Biochemist: The target is adenosylhomocysteine nucleosidase from Holdemania, possibly a single domain of it: MKQKIGSIAAADDEIQPLIAQMQIEKTEEAAMLKLIEGTWQGQSITAVRCGVGKVNAALATQLLIDKQVSAVIMIGTAGALDPNLRIGDVIIIERCTYHDVDHSGVLIHYHPYMKDLWFLSDPDLVHLAERAAGQGNGEGKIRTGRGVSGDQFIDQAGRSSIIEKFNPDCVDMESAAVAHVCYVNQIPFLALRAISDTPHQSGSKAYHQNSSWAALQALTLLERMMGELGENRPE

The starting binder is an 84-residue minibinder: HDDDDDNEEARQTAKELWRRFKKLFKGFNPFDDDRMNEAFALLLEYLSELLKLIFGDDDDDDDDRSARIRQLAAQIDKLFEELQ

A model of the two together, with the target as the first chain:
Amino acid sequence: MKQKIGSIAAADDEIQPLIAQMQIEKTEEAAMLKLIEGTWQGQSITAVRCGVGKVNAALATQLLIDKQVSAVIMIGTAGALDPNLRIGDVIIIERCTYHDVDHSGVLIHYHPYMKDLWFLSDPDLVHLAERAAGQGNGEGKIRTGRGVSGDQFIDQAGRSSIIEKFNPDCVDMESAAVAHVCYVNQIPFLALRAISDTPHQSGSKAYHQNSSWAALQALTLLERMMGELGENRPE
Amino acid sequence: HDDDDDNEEARQTAKELWRRFKKLFKGFNPFDDDRMNEAFALLLEYLSELLKLIFGDDDDDDDDRSARIRQLAAQIDKLFEELQ
Repeated sequence: MKQKIGSIAAADDEIQPLIAQMQIEKTEEAAMLKLIEGTWQGQSITAVRCGVGKVNAALATQLLIDKQVSAVIMIGTAGALDPNLRIGDVIIIERCTYHDVDHSGVLIHYHPYMKDLWFLSDPDLVHLAERAAGQGNGEGKIRTGRGVSGDQFIDQAGRSSIIEKFNPDCVDMESAAVAHVCYVNQIPFLALRAISDTPHQSGSKAYHQNSSWAALQALTLLERMMGELGENRPE
Repeated sequence: HDDDDDNEEARQTAKELWRRFKKLFKGFNPFDDDRMNEAFALLLEYLSELLKLIFGDDDDDDDDRSARIRQLAAQIDKLFEELQ
């Protein structure tokens, strides 16, 4: 089974360790982004650092899809909204939505005419991630859950209304935008988001102290997923 | 092309340093050891900066970039030795 995976992350510390391990075959520039094609763990990968926020993520995702990737997997960090999550825990995003879009039905009644507010991850990718999580060393806990995305970093003050409306596990600034572009293009989507801040350690200070370590937890899960695919590769 | 050969050598150096980093911090939890947490953060910062120099779209000339790459790699090696 030969897949071409588009790997996308917002920041350097979320994706540069992947790029460092790739056998790079080609680099292209488009829209001020660097698309890096090569192999990693025996899999064909096109990697991109998209920047922060919905527009940056959406633009980069469409560029990956134009490179004819068969799936898009986002990695990165997220803020915990479930009080039981700890820094370093990884959420396998089973579904996600925006927390900052008019939910009176704009995406339902206008393009892309969704049936509900949630973008679903590809079930085969979710199952692959869950299998890979079962083989982990267990520094952080890995669970399947829900994410929300918006164009603001959500500190302590912003959490309660989001939790009341959506009951999500975590919040980020990109995942729903990546999922949205994948949805309209009918491309399998998954996001792996590691917790970099919690309700008790929120804000920029907690993010900076823990973000690089948390990002490595999400990347480690992706690495294990790629290894699972390589073990079944025909000779 | 000499530039292609230098870039490939730098990429192989980065791969080796990442292998050593992963080995040294296997099972590491930043909440259990403050000294190791400081070493982790510093090493990751240097490795991230090295990767930016190798794979970044910097407009610096190649001689300055190559010198900075060698300097960072040496700093990373020194930190690894201090932690062993």

Where is the site?

Structural biologist: On a largely helical surface bordered by strands and loops. Every structure and binding outcome here is a computational judgment, not a measurement. Each trial mutates the best binder so far, the parent.

Biochemist: The first trial is F40V, in helix 2. The start has no reliable pose, so F40's contacts are unknown. Would you expect a looser hold?

Structural biologist: Yes, the predicted hold loosens, and we keep the start. The variant has no reliable pose either, so contacts cannot explain it.

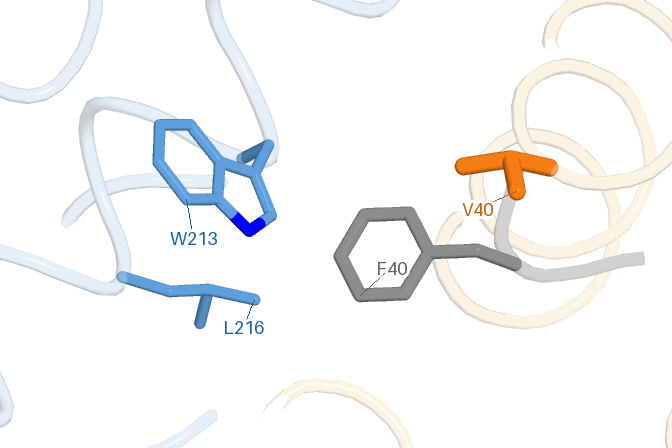
F40V near target W213 and L216, with the old side chain gray, the new one orange and target residues blue. Only one of the repeated predictions is pictured each time, with dashes for its possible hydrogen bonds; a bond that most other predictions lack is treated as absent in the text.

Biochemist: With K15R+L44Q+D57E, in helix 1, helix 2 and a loop of that unplaced binder, would binding stay the same?

Structural biologist: No, predicted binding increases, making this the parent. A pose emerges: R15 rests against target Q21, Q44 grazes target D13, Q16 and S212, and E57 brushes target K34. Glutamine may suit those polar neighbors better than leucine, but no mutation can be credited alone.

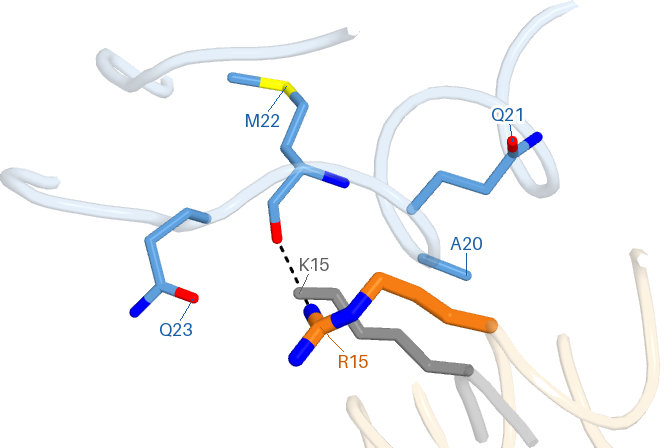
K15R with target A20, Q21, M22 and Q23.

Biochemist: L50, in helix 2, just reaches target A20. Judge L50F: does binding drop?

Structural biologist: No, it holds steady in the prediction, so L50 stays. The larger ring packs against A20, and binder F25 meets target W213, without evident benefit.

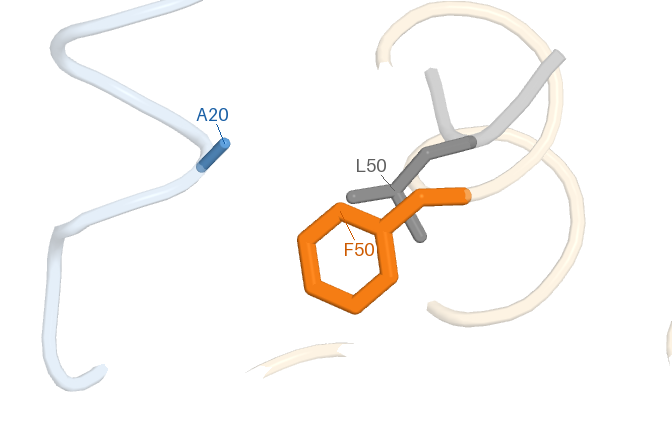
L50F beside target A20.

Biochemist: E8, in helix 1, has no lasting target contact. Does E8D help or harm?

Structural biologist: Neither, as modelled, and the parent stands. F25 again meets target W213, but the shorter acid still engages nothing, probably explaining the indifference.

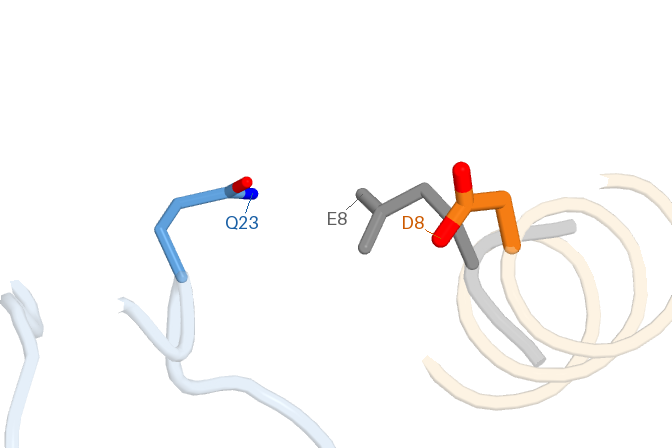
E8D near target Q23.

Biochemist: R11, in helix 1, skims target A20, M22 and I24; loop residue N29 has no steady partner. How does R11Q+N29S affect affinity?

Structural biologist: Predicted affinity increases, and both mutations carry forward. Q11 hydrogen-bonds to the backbone of target A20 and M22, while S29 brushes target W213. The shorter amide plausibly fits that backbone better than arginine, though its contribution is not isolated.

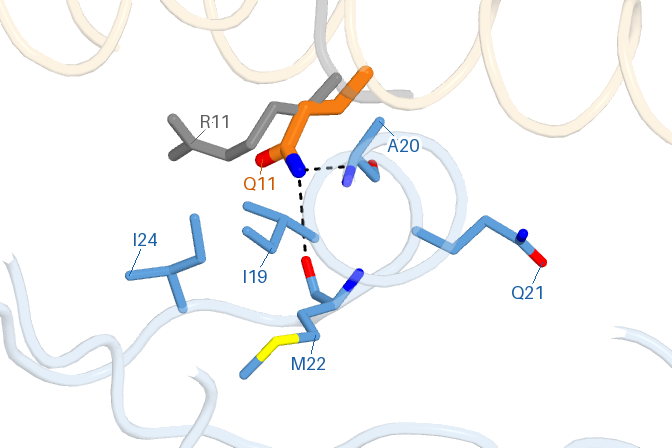
R11Q with target I19, A20, Q21, M22 and I24.

Biochemist: Loop residue F28 grazes target E139, and S48 in helix 2 grazes target Q16. Would F28L+S48F loosen the hold?

Structural biologist: Yes, the computed hold loosens, so both are dropped. L28 finds no steady partner, and F48 only skims target D12 and Q16. Binder W18 and F40 gain contacts, but Q11 loses its bond to target A20, and G27 its bond to target E139. The added bulk may shift the pose.

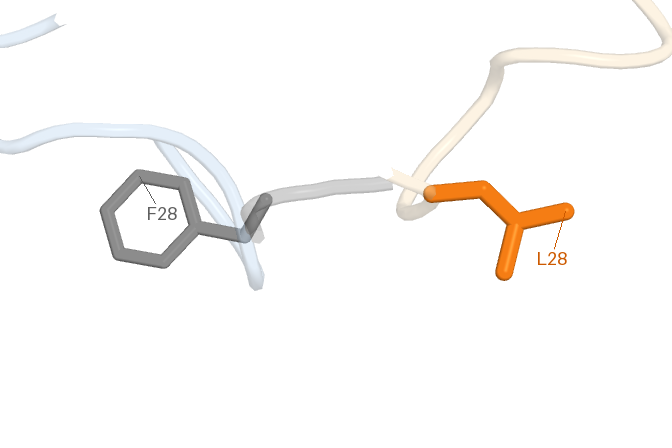
F28L, with the old binder laid onto the new pose and no target residue close enough to draw.

Biochemist: In helix 2, L51 lies against target Q16 and I19, and F55 against target T27, K34 and I36. Would L51R+F55Y leave binding unchanged?

Structural biologist: No, predicted binding falls sharply, and the parent stays. The pose becomes unreliable. Burying a charge and a hydroxyl against isoleucines is probably costly, though either could be responsible.

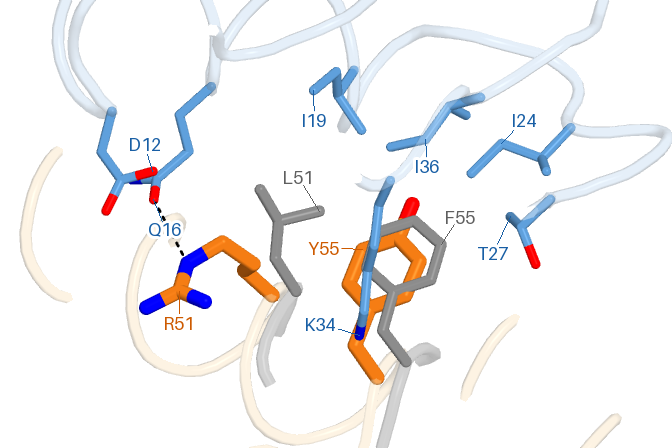
L51R+F55Y with target D12, Q16, I19, I24, T27, K34 and I36.

Biochemist: Loop residue F31 lightly touches target Q209. Does binding drop with F31I?

Structural biologist: No, modelled binding holds steady, and F31 remains. Isoleucine brushes target N210 instead, apparently trading one marginal contact for another.

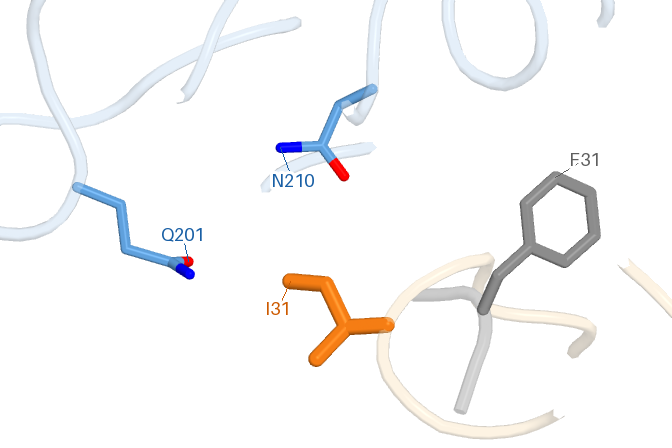
F31I near target Q201 and N210, with the old binder laid onto the new pose.

Biochemist: R15 leans on target Q21, loop residue P30 grazes target W213, and F40 covers target S212 and W213. Does R15L+P30D+F40E help or harm?

Structural biologist: It harms predicted binding greatly and is discarded. No dependable pose survives. Acids beside the tryptophan would likely shed water without compensation, but losing R15 may matter too.

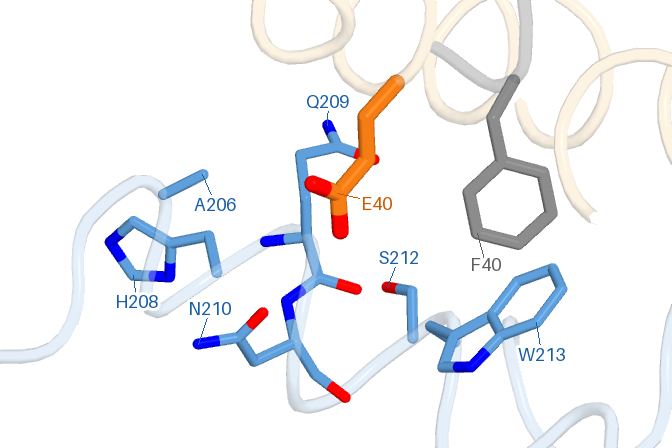
F40E, laid onto the earlier design's pose, with target A206, H208, Q209, N210, S212 and W213.

Biochemist: Back to F28, at the edge of target E139. Evaluate F28E.

Structural biologist: There is no discernible effect on computed affinity, so F28 stays. E28 skims target W213, G27 loses its bond to target E139, and L50 settles against target A20. So peripheral a position seems able to tolerate charge.

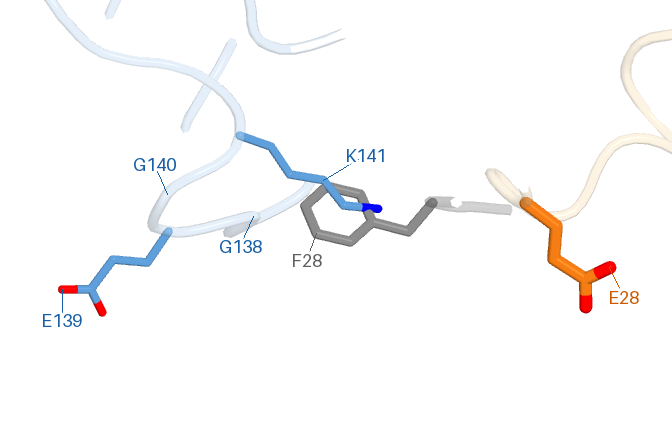
F28E near target G138, E139, G140 and K141.

Biochemist: F55 sits on target T27, K34 and I36. Would you expect F55H to loosen the hold?

Structural biologist: Yes, the predicted hold loosens, and we keep F55. Histidine still packs on K34 and I36 and makes a backbone hydrogen bond with K34, while L50 meets target A20. But the T27 contact goes, as do Q11's bonds to the target backbone. This patch seems to prefer a fully nonpolar ring.

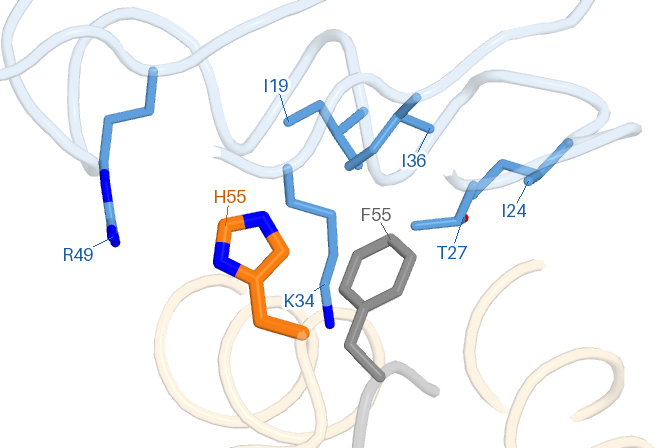
F55H with target I19, I24, T27, K34, I36 and R49.

Biochemist: L47, in helix 2, rests on target Q16 and P17. With L47F alone, would binding remain the same?

Structural biologist: No, modelled binding increases, giving a new parent. F47 covers target P17 and A20. In helix 1, W18 now packs on target L219 and hydrogen-bonds to target E223, and F21 reaches target L216, although G27 loses its bond to target E139. The broad ring probably fits the low proline and alanine surface, seating both helices better.

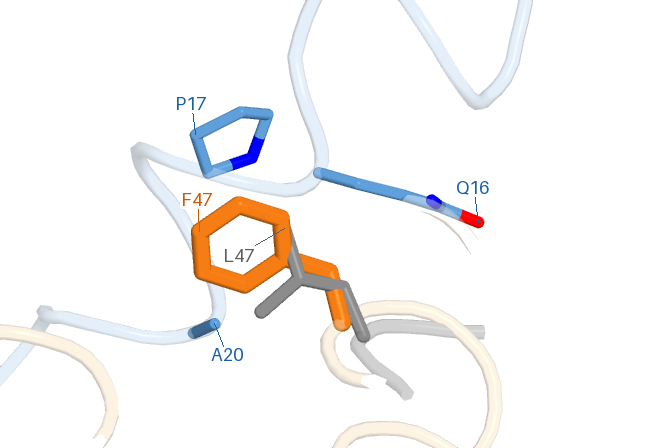
L47F with target Q16, P17 and A20.

Biochemist: F21 now touches target W213 and L216, Q44 hydrogen-bonds to target S212, and I54 in helix 2 grazes target I24. Does binding drop with F21M+Q44Y+I54M?

Structural biologist: No, the prediction holds steady, and none is kept. M21 retains only L216, Y44 packs on target D13, P17 and S212 without the hydrogen bond, and M54 presses on I24. Gains and losses may cancel.

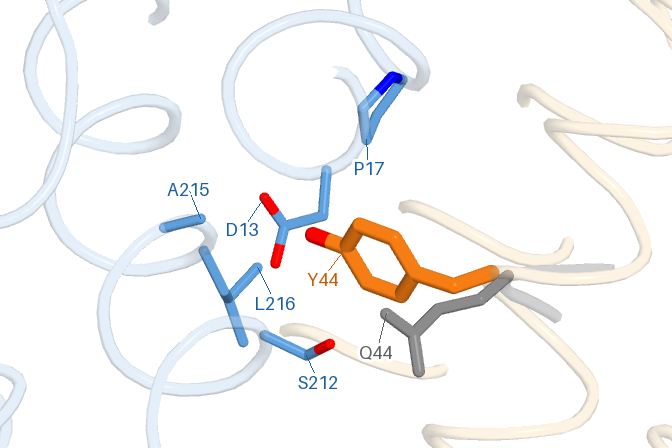
Q44Y with target D13, P17, S212, A215 and L216.

Biochemist: F28 now brushes target W213. Is F28Y a help or a harm?

Structural biologist: Neither, by prediction, so the parent stands. Tyrosine skims target E139 and W213, and G27 regains its bond to E139, which appears to matter little.

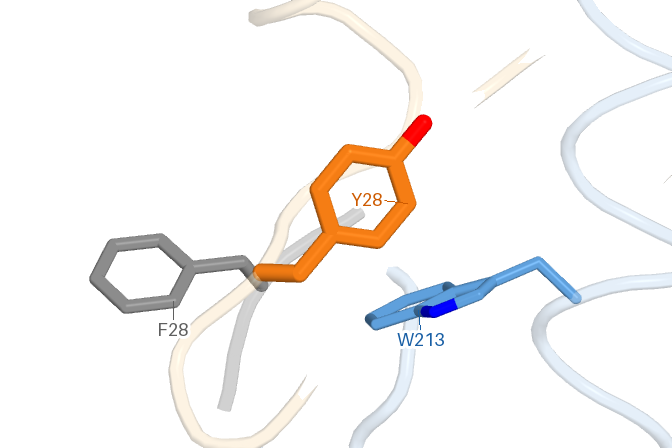
F28Y near target W213.

Biochemist: E57 forms a salt bridge with target K34 in this parent. What does E57Q do to affinity?

Structural biologist: Computed affinity is essentially unchanged, and E57 remains. The neutral amide loses the bridge, while binder K26 meets target N137. Perhaps water competes well with that charge pair.

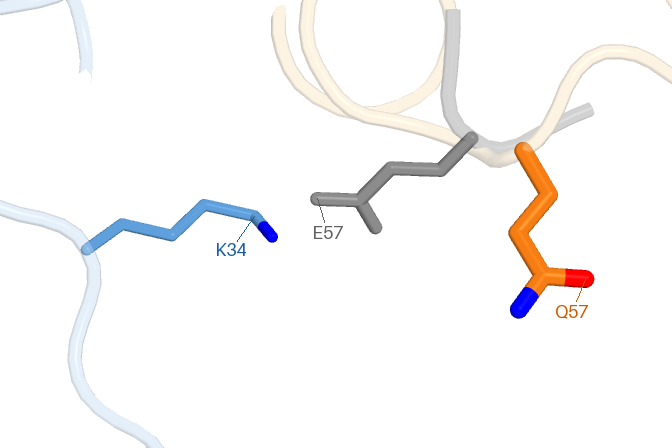
E57Q near target K34.

Biochemist: P30 now lies against target W213. Would P30V loosen the hold?

Structural biologist: No, the modelled hold is unchanged, and P30 stays. Valine packs on the same ring, suggesting that either small nonpolar residue serves.

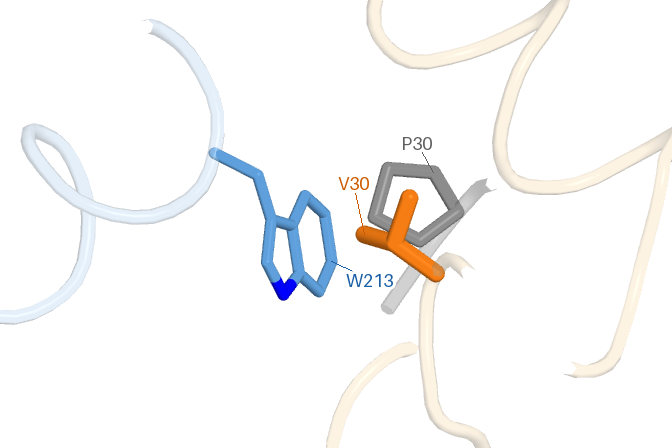
P30V beside target W213.

Biochemist: F40 now packs on target S212, W213 and L216. If F40V were the only difference from this parent, would binding stay the same?

Structural biologist: No, predicted binding increases, and V40 carries forward. Valine keeps those partners. Binder M36 gains target W213 as F25 leaves it, F31 packs on target Q201, and K26 on target N137. A smaller side chain may let its neighbors settle closer. The same mutation fared worse in the unplaced start, so its benefit seems to depend on the surrounding interface.

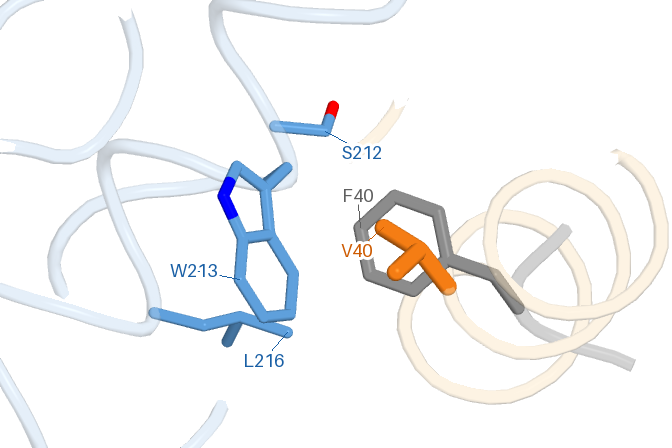
F40V with target S212, W213 and L216.

Biochemist: F31 now rests on target I87 and Q201. Judge F31T: does binding drop?

Structural biologist: No, it holds steady as computed, and F31 is retained. Threonine merely grazes Q201, so the ring's packing appears dispensable.

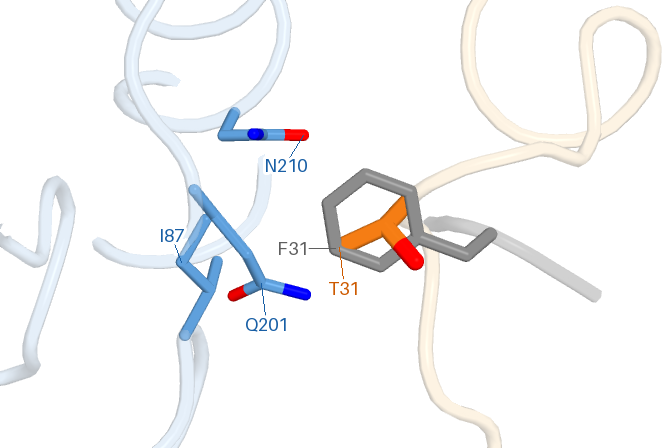
F31T near target I87, Q201 and N210.

Biochemist: Which design is best overall?

Structural biologist: The one carrying R11Q+K15R+N29S+F40V+L44Q+L47F+D57E, with a confidently modelled interface and far better predicted binding than the start: HDDDDDNEEAQQTARELWRRFKKLFKGFSPFDDDRMNEAVALLQEYFSELLKLIFGEDDDDDDDRSARIRQLAAQIDKLFEELQ

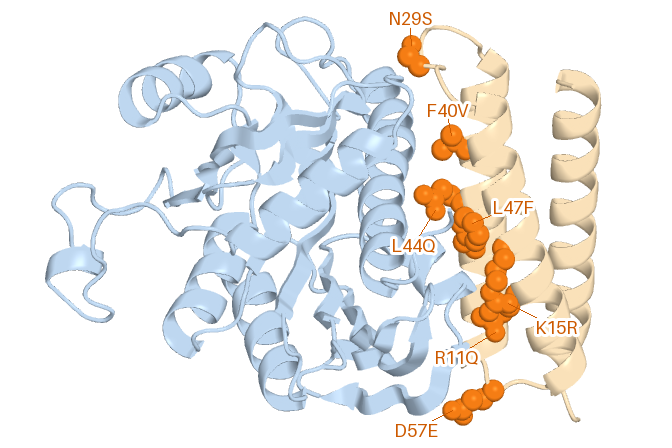
The final complex, with the target pale blue, the binder pale orange and side chains that differ from the start as orange spheres.

Biochemist: What does this target want from a binder?

Structural biologist: The predictions favor nonpolar packing along helix 2: F47 over target P17 and A20, L51 against target I19, and F55 on target I24, T27, K34 and I36. Around target W213 and L216 they favor a compact V40 in this pose, accompanied by F21, P30 and M36.

Polar groups complete the modelled interface, though their individual worth is untested. Q11 and R15 bond to the target backbone from A20 to M22, Q44 bonds to target D13 and Q16, and W18 and K22 engage target E223. Binder positions 8, 28, 31 and 57 tolerate the single mutations tried.

The predictions argue against a more polar ring at 55 and, less certainly because those mutations came in groups, against bulk at 48 and charge at 30, 40 or 51.